The starting design was a 65-residue minibinder that laid two helices against a helical stretch of its target, a DUF2383 domain-containing protein from the Terrabacteria group.

Target sequence: MKENINVLDEINKGACMGIDAISYIIDKVKDKKFKKLLERQSSEYKKISEDINEIYSKYNSDDEPHETNKMEKTMTWFGIEMRTMTDDSDAKISELLFKGTNMGILEGRRILNDKKMDKEVEEIVDTYVKVQEKNIEDLKKYL

Starting binder sequence: MTKKEKLADEIEHLELASGFAQQEIDELEAKKASGDFDKKDEKQYKAVKKLKKKADKKLAKLRAQ

Predicted starting complex, target first:
């Protein structure tokens, strides 16, 4: 079913966006505990992408799951640079990541509500949403 | 990545960054021309012009090597 491929691609891209955003802001973070939290969040997104890669060939044997391309990566970098030029406090960083995490929750829940998918694919989306919901609670501590 | 691939990757990044910056500059200049340009817009305008200048200077250096 082509919707399984589309779902896996959407979630993998979402995970990559999280990894990208954290990579562009991690060296700006001042609080050591906050920095460690973001490293753990990046690792969680990487694990989701790994899980997608493990099952992806079952649905699309000729291709790899979609990742952020160079334009998307540079756009994310540019957006972060513009928003942190005059305020690079840990509170601002948490706010930026909070907004992105909330968008990921909305996208994941839209997929679960609107699309039919295999159980194993649904389990990955459920995990992605739960990880994002936990991450948003942890980010609140630094707002 | 090889040295050549790293150079090409950095050039592509800077080209994209310069383009994004120029688009933002154009939007802010149009806003200024319409008379809807506040102190926040001026601060952002200066910041994005500085970013574009740095990107273009780096591009020129990398393309010359």

The target offered a mostly nonpolar surface of methionines and aromatic rings, with a lysine, K70, at one end. On the binder's first helix, D9 formed a salt bridge with that lysine and E12 rested against it. Binder H13 hydrogen-bonded to target T74 and leaned on W77, while binder L16 covered target K70, M71 and T74. Further along, binder A17 met target W77, binder F20 lay across target T74, M75 and F78, and binder A21 touched target F78.

From the second helix, K43 reached target T86, Q44 touched target M82, V48 sat against target F78 and M82, and L51 met target W77, F78 and M85. All structures and outcomes here were computed from models of the interface, and none was measured. Each step made one or more replacements in the template, meaning the best design up to that point.

The first step, Q44D, was predicted to be very harmful. The glutamine on the second helix had rested on target M82, whereas the aspartate found no lasting partner, and the binder adopted a different pose. Aspartate is shorter and carries a charge that is costly to shield from water, so it probably made a poor neighbour for a methionine. The starting design remained the template.

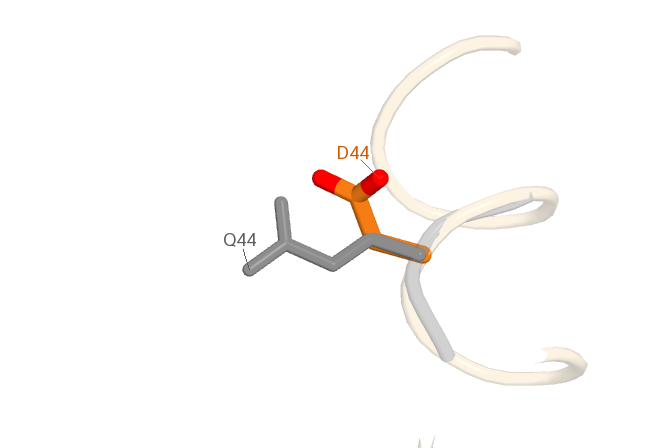
Q44D, with the old binder laid onto the new pose and no target residue near enough to draw; close-ups show the old side chain in gray, the new one in orange and any target residues in blue. In every panel, a dashed line is a polar contact in that particular model; the discussion ignores those that don't recur across predictions.

D26N+A55V came out ahead in the prediction. Position 26, on the first helix, had no persistent contact with the target as either aspartate or asparagine. On the second helix, however, V55 reached target W77, which the alanine had not, while binder Q44 eased away from target M82. A small branched hydrocarbon against an indole ring is a plausible source of the gain, though this step alone could not separate the two replacements. Both were carried into the new template.

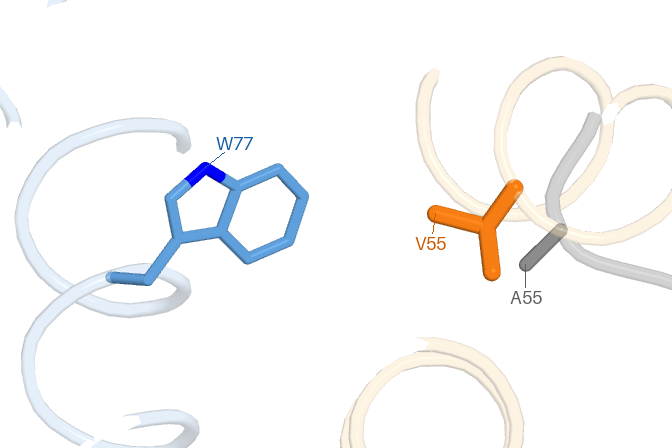
A55V beside target W77.

Q44D was then tried on this template, and predicted binding was again sharply reduced. By now the glutamine only grazed target M82, yet with aspartate the binder could not be placed with confidence. Losing so marginal a contact hardly accounts for that, which suggests that the trouble lay in the aspartate itself, perhaps its charge or its low preference for helices.

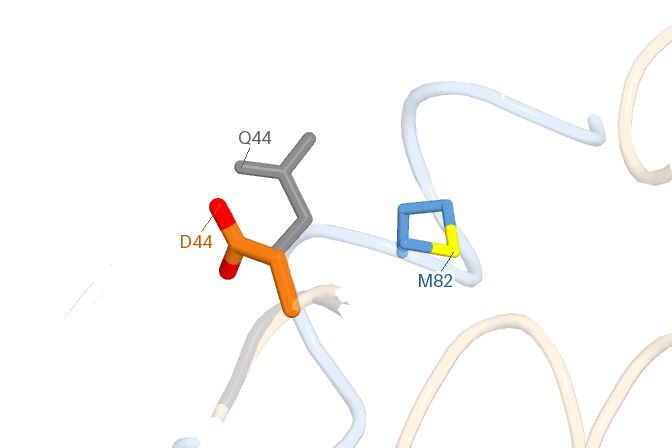
Q44D near target M82, with the variant laid onto the earlier design's pose.

A21R+A47P underperformed badly in silico. Binder A21 had been tucked against target F78, and binder A47 against target M85; the variant gave no reliable pose from which to read new contacts. Arginine puts a long, charged chain where a methyl group met an aromatic ring, and proline removes a backbone hydrogen bond within the second helix. Either could have been responsible.

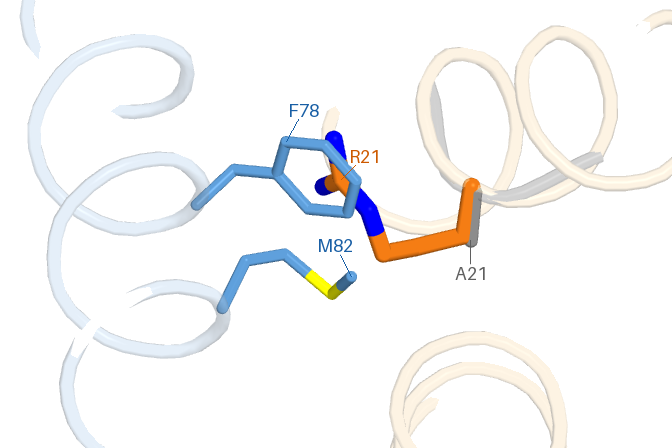
A21R with target F78 and M82, the variant superposed on the earlier design's pose.

With K50R, predicted binding was essentially unchanged. Lysine and arginine both lay against target M85 from the second helix, and binder Q44 regained its contact with target M82. The two residues share a positive charge at the end of a flexible hydrocarbon stem, and that stem was presumably all the methionine needed. The template kept its lysine.

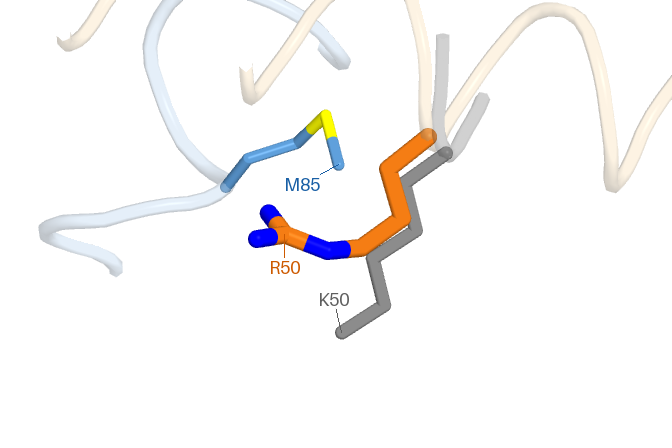
K50R next to target M85.

E12P+F20A, both on the first helix, fell far behind in the prediction. In the template, E12 lay along target K70 and formed a salt bridge with it, and proline did neither. F20 had spanned target M71, T74, M75 and F78, of which alanine retained only F78. The pose shifted, bringing binder E24 and Q44 onto target M82 while separating binder A17, V48 and K50 from target W77, F78 and M85, respectively. A lost charge pair, a disturbed helix and a smaller packing surface came together, so the damage could not be assigned to one cause.

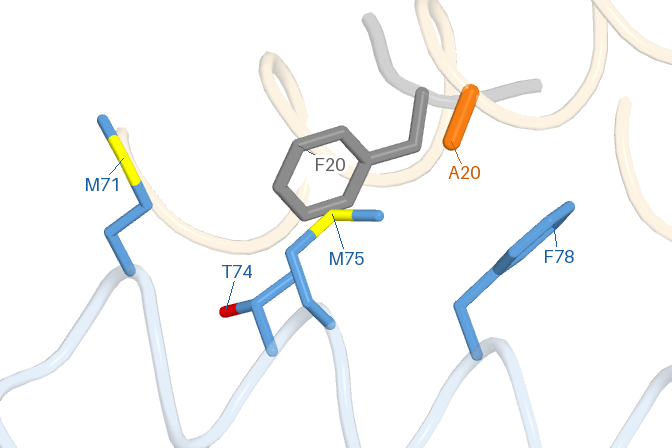
F20A among target M71, T74, M75 and F78.

The next replacement, F20H, improved predicted binding. Histidine stayed against target M75 and F78 but gave up the phenylalanine's contacts with target M71 and T74, and binder V48 lost touch with target F78. The contacts alone do not explain the gain. One possibility is that a smaller, more polar ring kept the useful packing while fitting more easily between the helices. H20 joined N26 and V55 in the template.

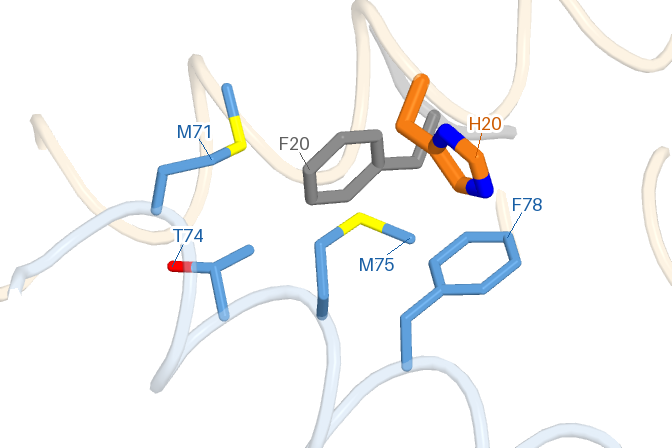
F20H with target M71, T74, M75 and F78 around it.

H13M+A47L was predicted to be harmless, with no clear benefit. Methionine gave up the histidine's hydrogen bond to target T74 but still lay against T74 and W77, and it also reached target Y24. Binder A47, which in this template touched target M82, extended to target M85 as a leucine, and binder L14 came against target W77. The added nonpolar contact may have offset the lost hydrogen bond, or both replacements may have been nearly neutral. Neither was kept.

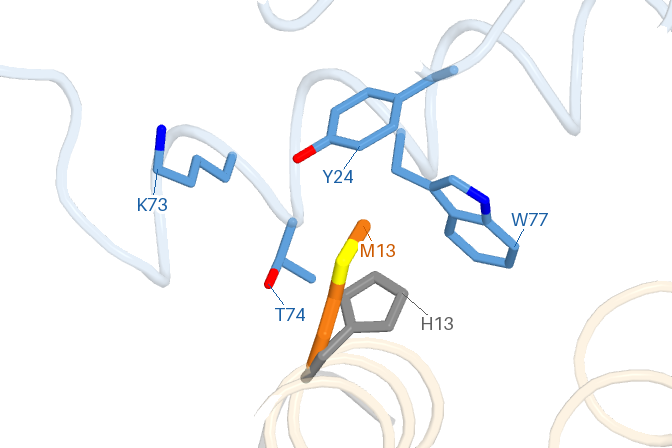
H13M with target Y24, K73, T74 and W77.

A17W reduced predicted binding severely. The alanine had sat directly against target W77, midway along the binding face of the first helix, and with tryptophan there the prediction settled on no trustworthy arrangement. Where a methyl group already reaches the target, there is probably too little room for an indole.

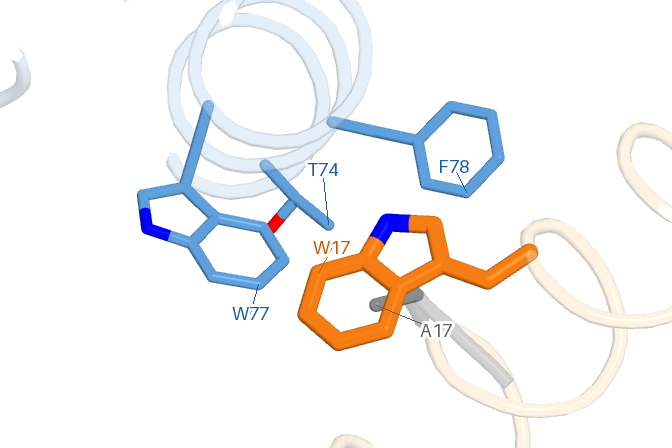
A17W facing target T74, W77 and F78.

A47N+V55A came out behind the template in the prediction. Asparagine kept the contact with target M82 and added M85, while the return to alanine at position 55 removed the contact with target W77, which binder L51 now touched. The result fits the idea that the valine had been useful. Asparagine is polar and a weak helix former, however, and placing it beside methionines may have carried a cost of its own.

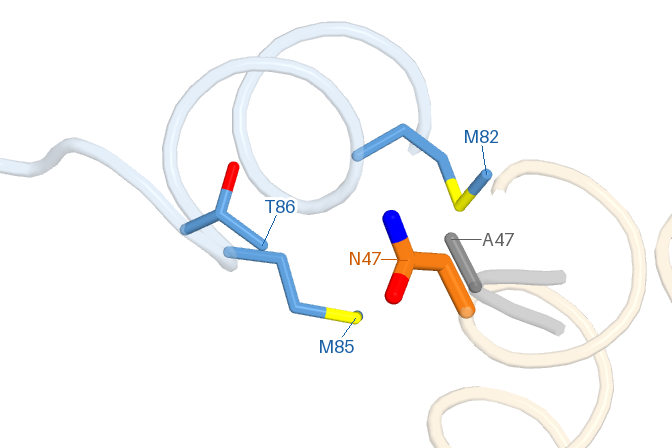
A47N alongside target M82, M85 and T86.

Q44D+V55Y was predicted to do great harm. In the template, Q44 only brushed target M82 and V55 rested on target W77; the variant had no dependable pose. Tyrosine might have been too large for the valine's place, but Q44D had already been very damaging alone in earlier templates, so this step said little about position 55.

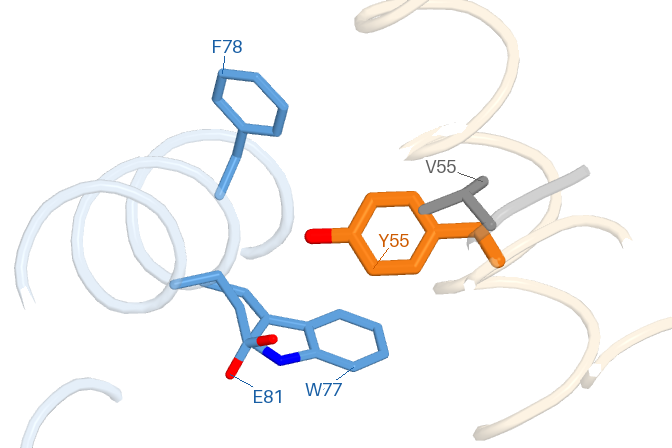
V55Y with target W77, F78 and E81.

A17M underperformed by a wide margin in silico. Methionine kept the alanine's contact with target W77 and added T74, and binder E24 came against target F78. Nearby, though, binder H13 lost target W77, and binder L16 lost target M71 and T74. The longer side chain seems to have propped its neighbours away from the surface. Together with the tryptophan result, this pointed to a tight space at position 17 that even a flexible chain overfilled.

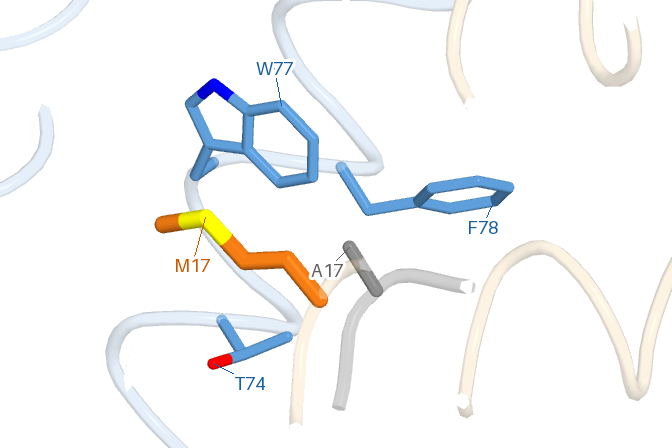
A17M near target T74, W77 and F78.

After E12Y, predicted binding was greatly reduced. The glutamate had both lain against target K70 and paired with its charge, and the tyrosine variant could not be positioned with any certainty. A neutral aromatic ring cannot replace a salt bridge. Since E12 changed alone this time, the step gave more direct support for keeping an acidic residue opposite the lysine, although tyrosine's bulk may also have mattered.

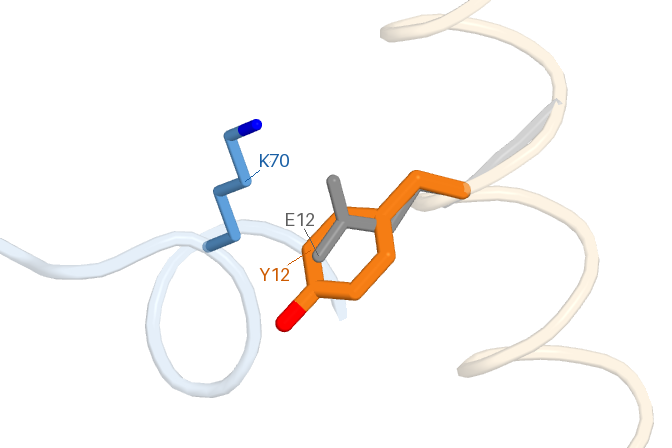
E12Y and target K70, with the variant laid onto the earlier design's pose.

H20W landed far behind in the prediction. Tryptophan held on to target M75 and F78 and spread onto M71 and T74, much as the original phenylalanine had. Elsewhere, binder L16 lost its contact with target K70, and binder A47 its contact with target M82. The broader footprint brought no advantage, perhaps because the large ring changed how both helices were seated.

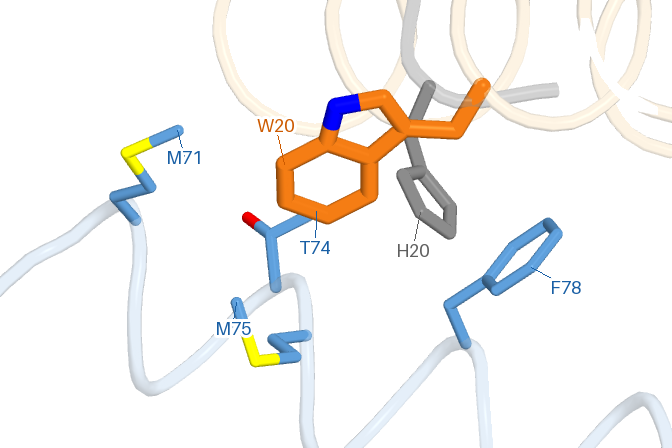
H20W against target M71, T74, M75 and F78.

H13Q+H20F was predicted to be strongly harmful. Glutamine only skimmed target T74, without the histidine's hydrogen bond or its contact with target W77. The restored phenylalanine added target T74 to the M75 and F78 contacts, and binder A47 came away from target M82. Phenylalanine had already proved less favorable than histidine at position 20, so it probably explained part of the drop. Lost packing at position 13 may have added to it, since the earlier methionine variant had kept that packing and held level.

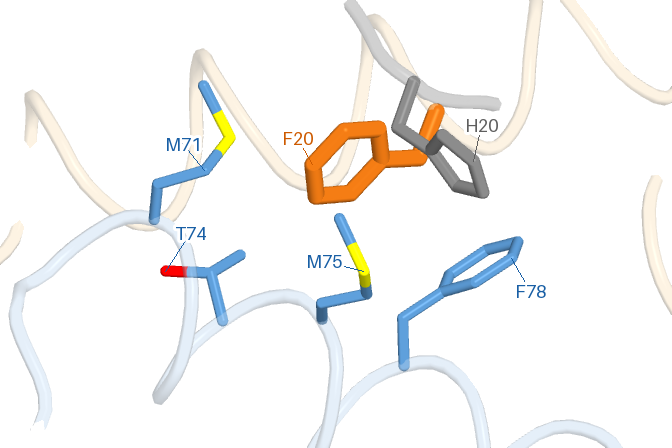
H20F with target M71, T74, M75 and F78.

L51F heavily underperformed the template in silico. The leucine on the second helix had nestled among target F78, E81, M82 and M85. Phenylalanine kept all of these and added target W77, while binder A47 lost target M82. Such modest changes in contact do not readily explain so large a drop, though a rigid, flat ring may have fitted this site less well than a branched chain.

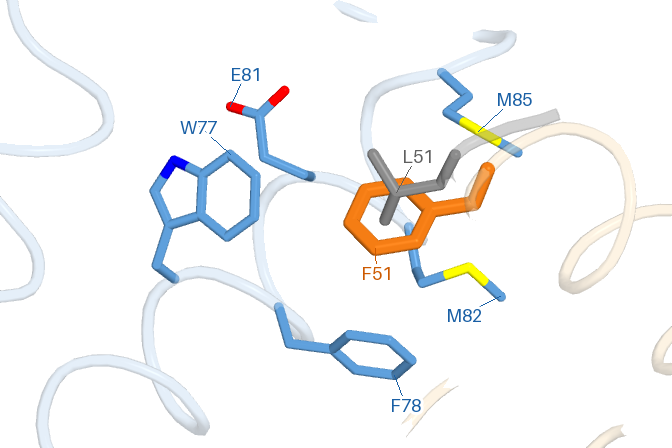
L51F among target W77, F78, E81, M82 and M85.

The best design overall was therefore the template carrying F20H+D26N+A55V. It came out far ahead of the starting design in the prediction, and its interface was modelled with confidence.

Final binder sequence: MTKKEKLADEIEHLELASGHAQQEINELEAKKASGDFDKKDEKQYKAVKKLKKKVDKKLAKLRAQ

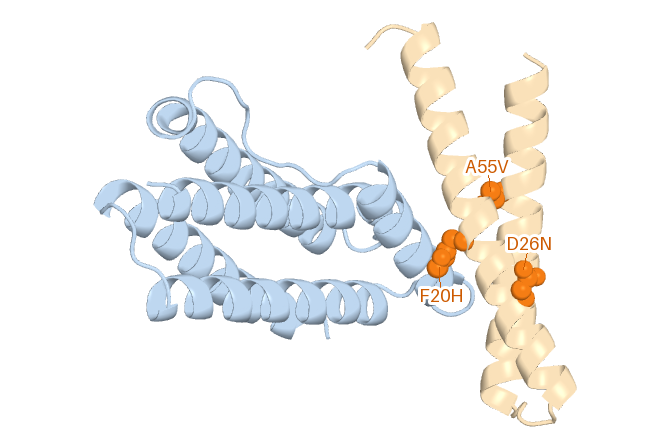
The whole final complex, with the target in pale blue, the binder in pale orange and the side chains that differ from the start as orange spheres.

Against this target, the predictions favored a close fit of modestly sized side chains, with charge pairing at one end. On the binder's first helix, that meant acidic D9 and E12 opposite target K70, with L16 packed beside them. Binder position 13 appeared to need a side chain able to lie against target T74 and W77, as histidine and methionine did. Alanine was favored at binder position 17, facing target W77, and on weaker evidence at 21, facing target F78. At binder position 20, the compact histidine ring on target M75 and F78 did better than phenylalanine or tryptophan.

On the second helix, the favored design presented aliphatic side chains: A47 and V48 on target M82, L51 among target F78, E81, M82 and M85, and V55 on target W77, the valine being a likely contributor that was never tested alone. Lysine and arginine served about equally at binder position 50. The predictions argued against aspartate at binder position 44, bulk at 17, tyrosine at 12 and phenylalanine at 51, and probably against proline within either helix, although it appeared only in paired replacements. Larger side chains often touched more of the target without improving predicted binding, so the better guide was whether a residue filled its own space while leaving its neighbours in place.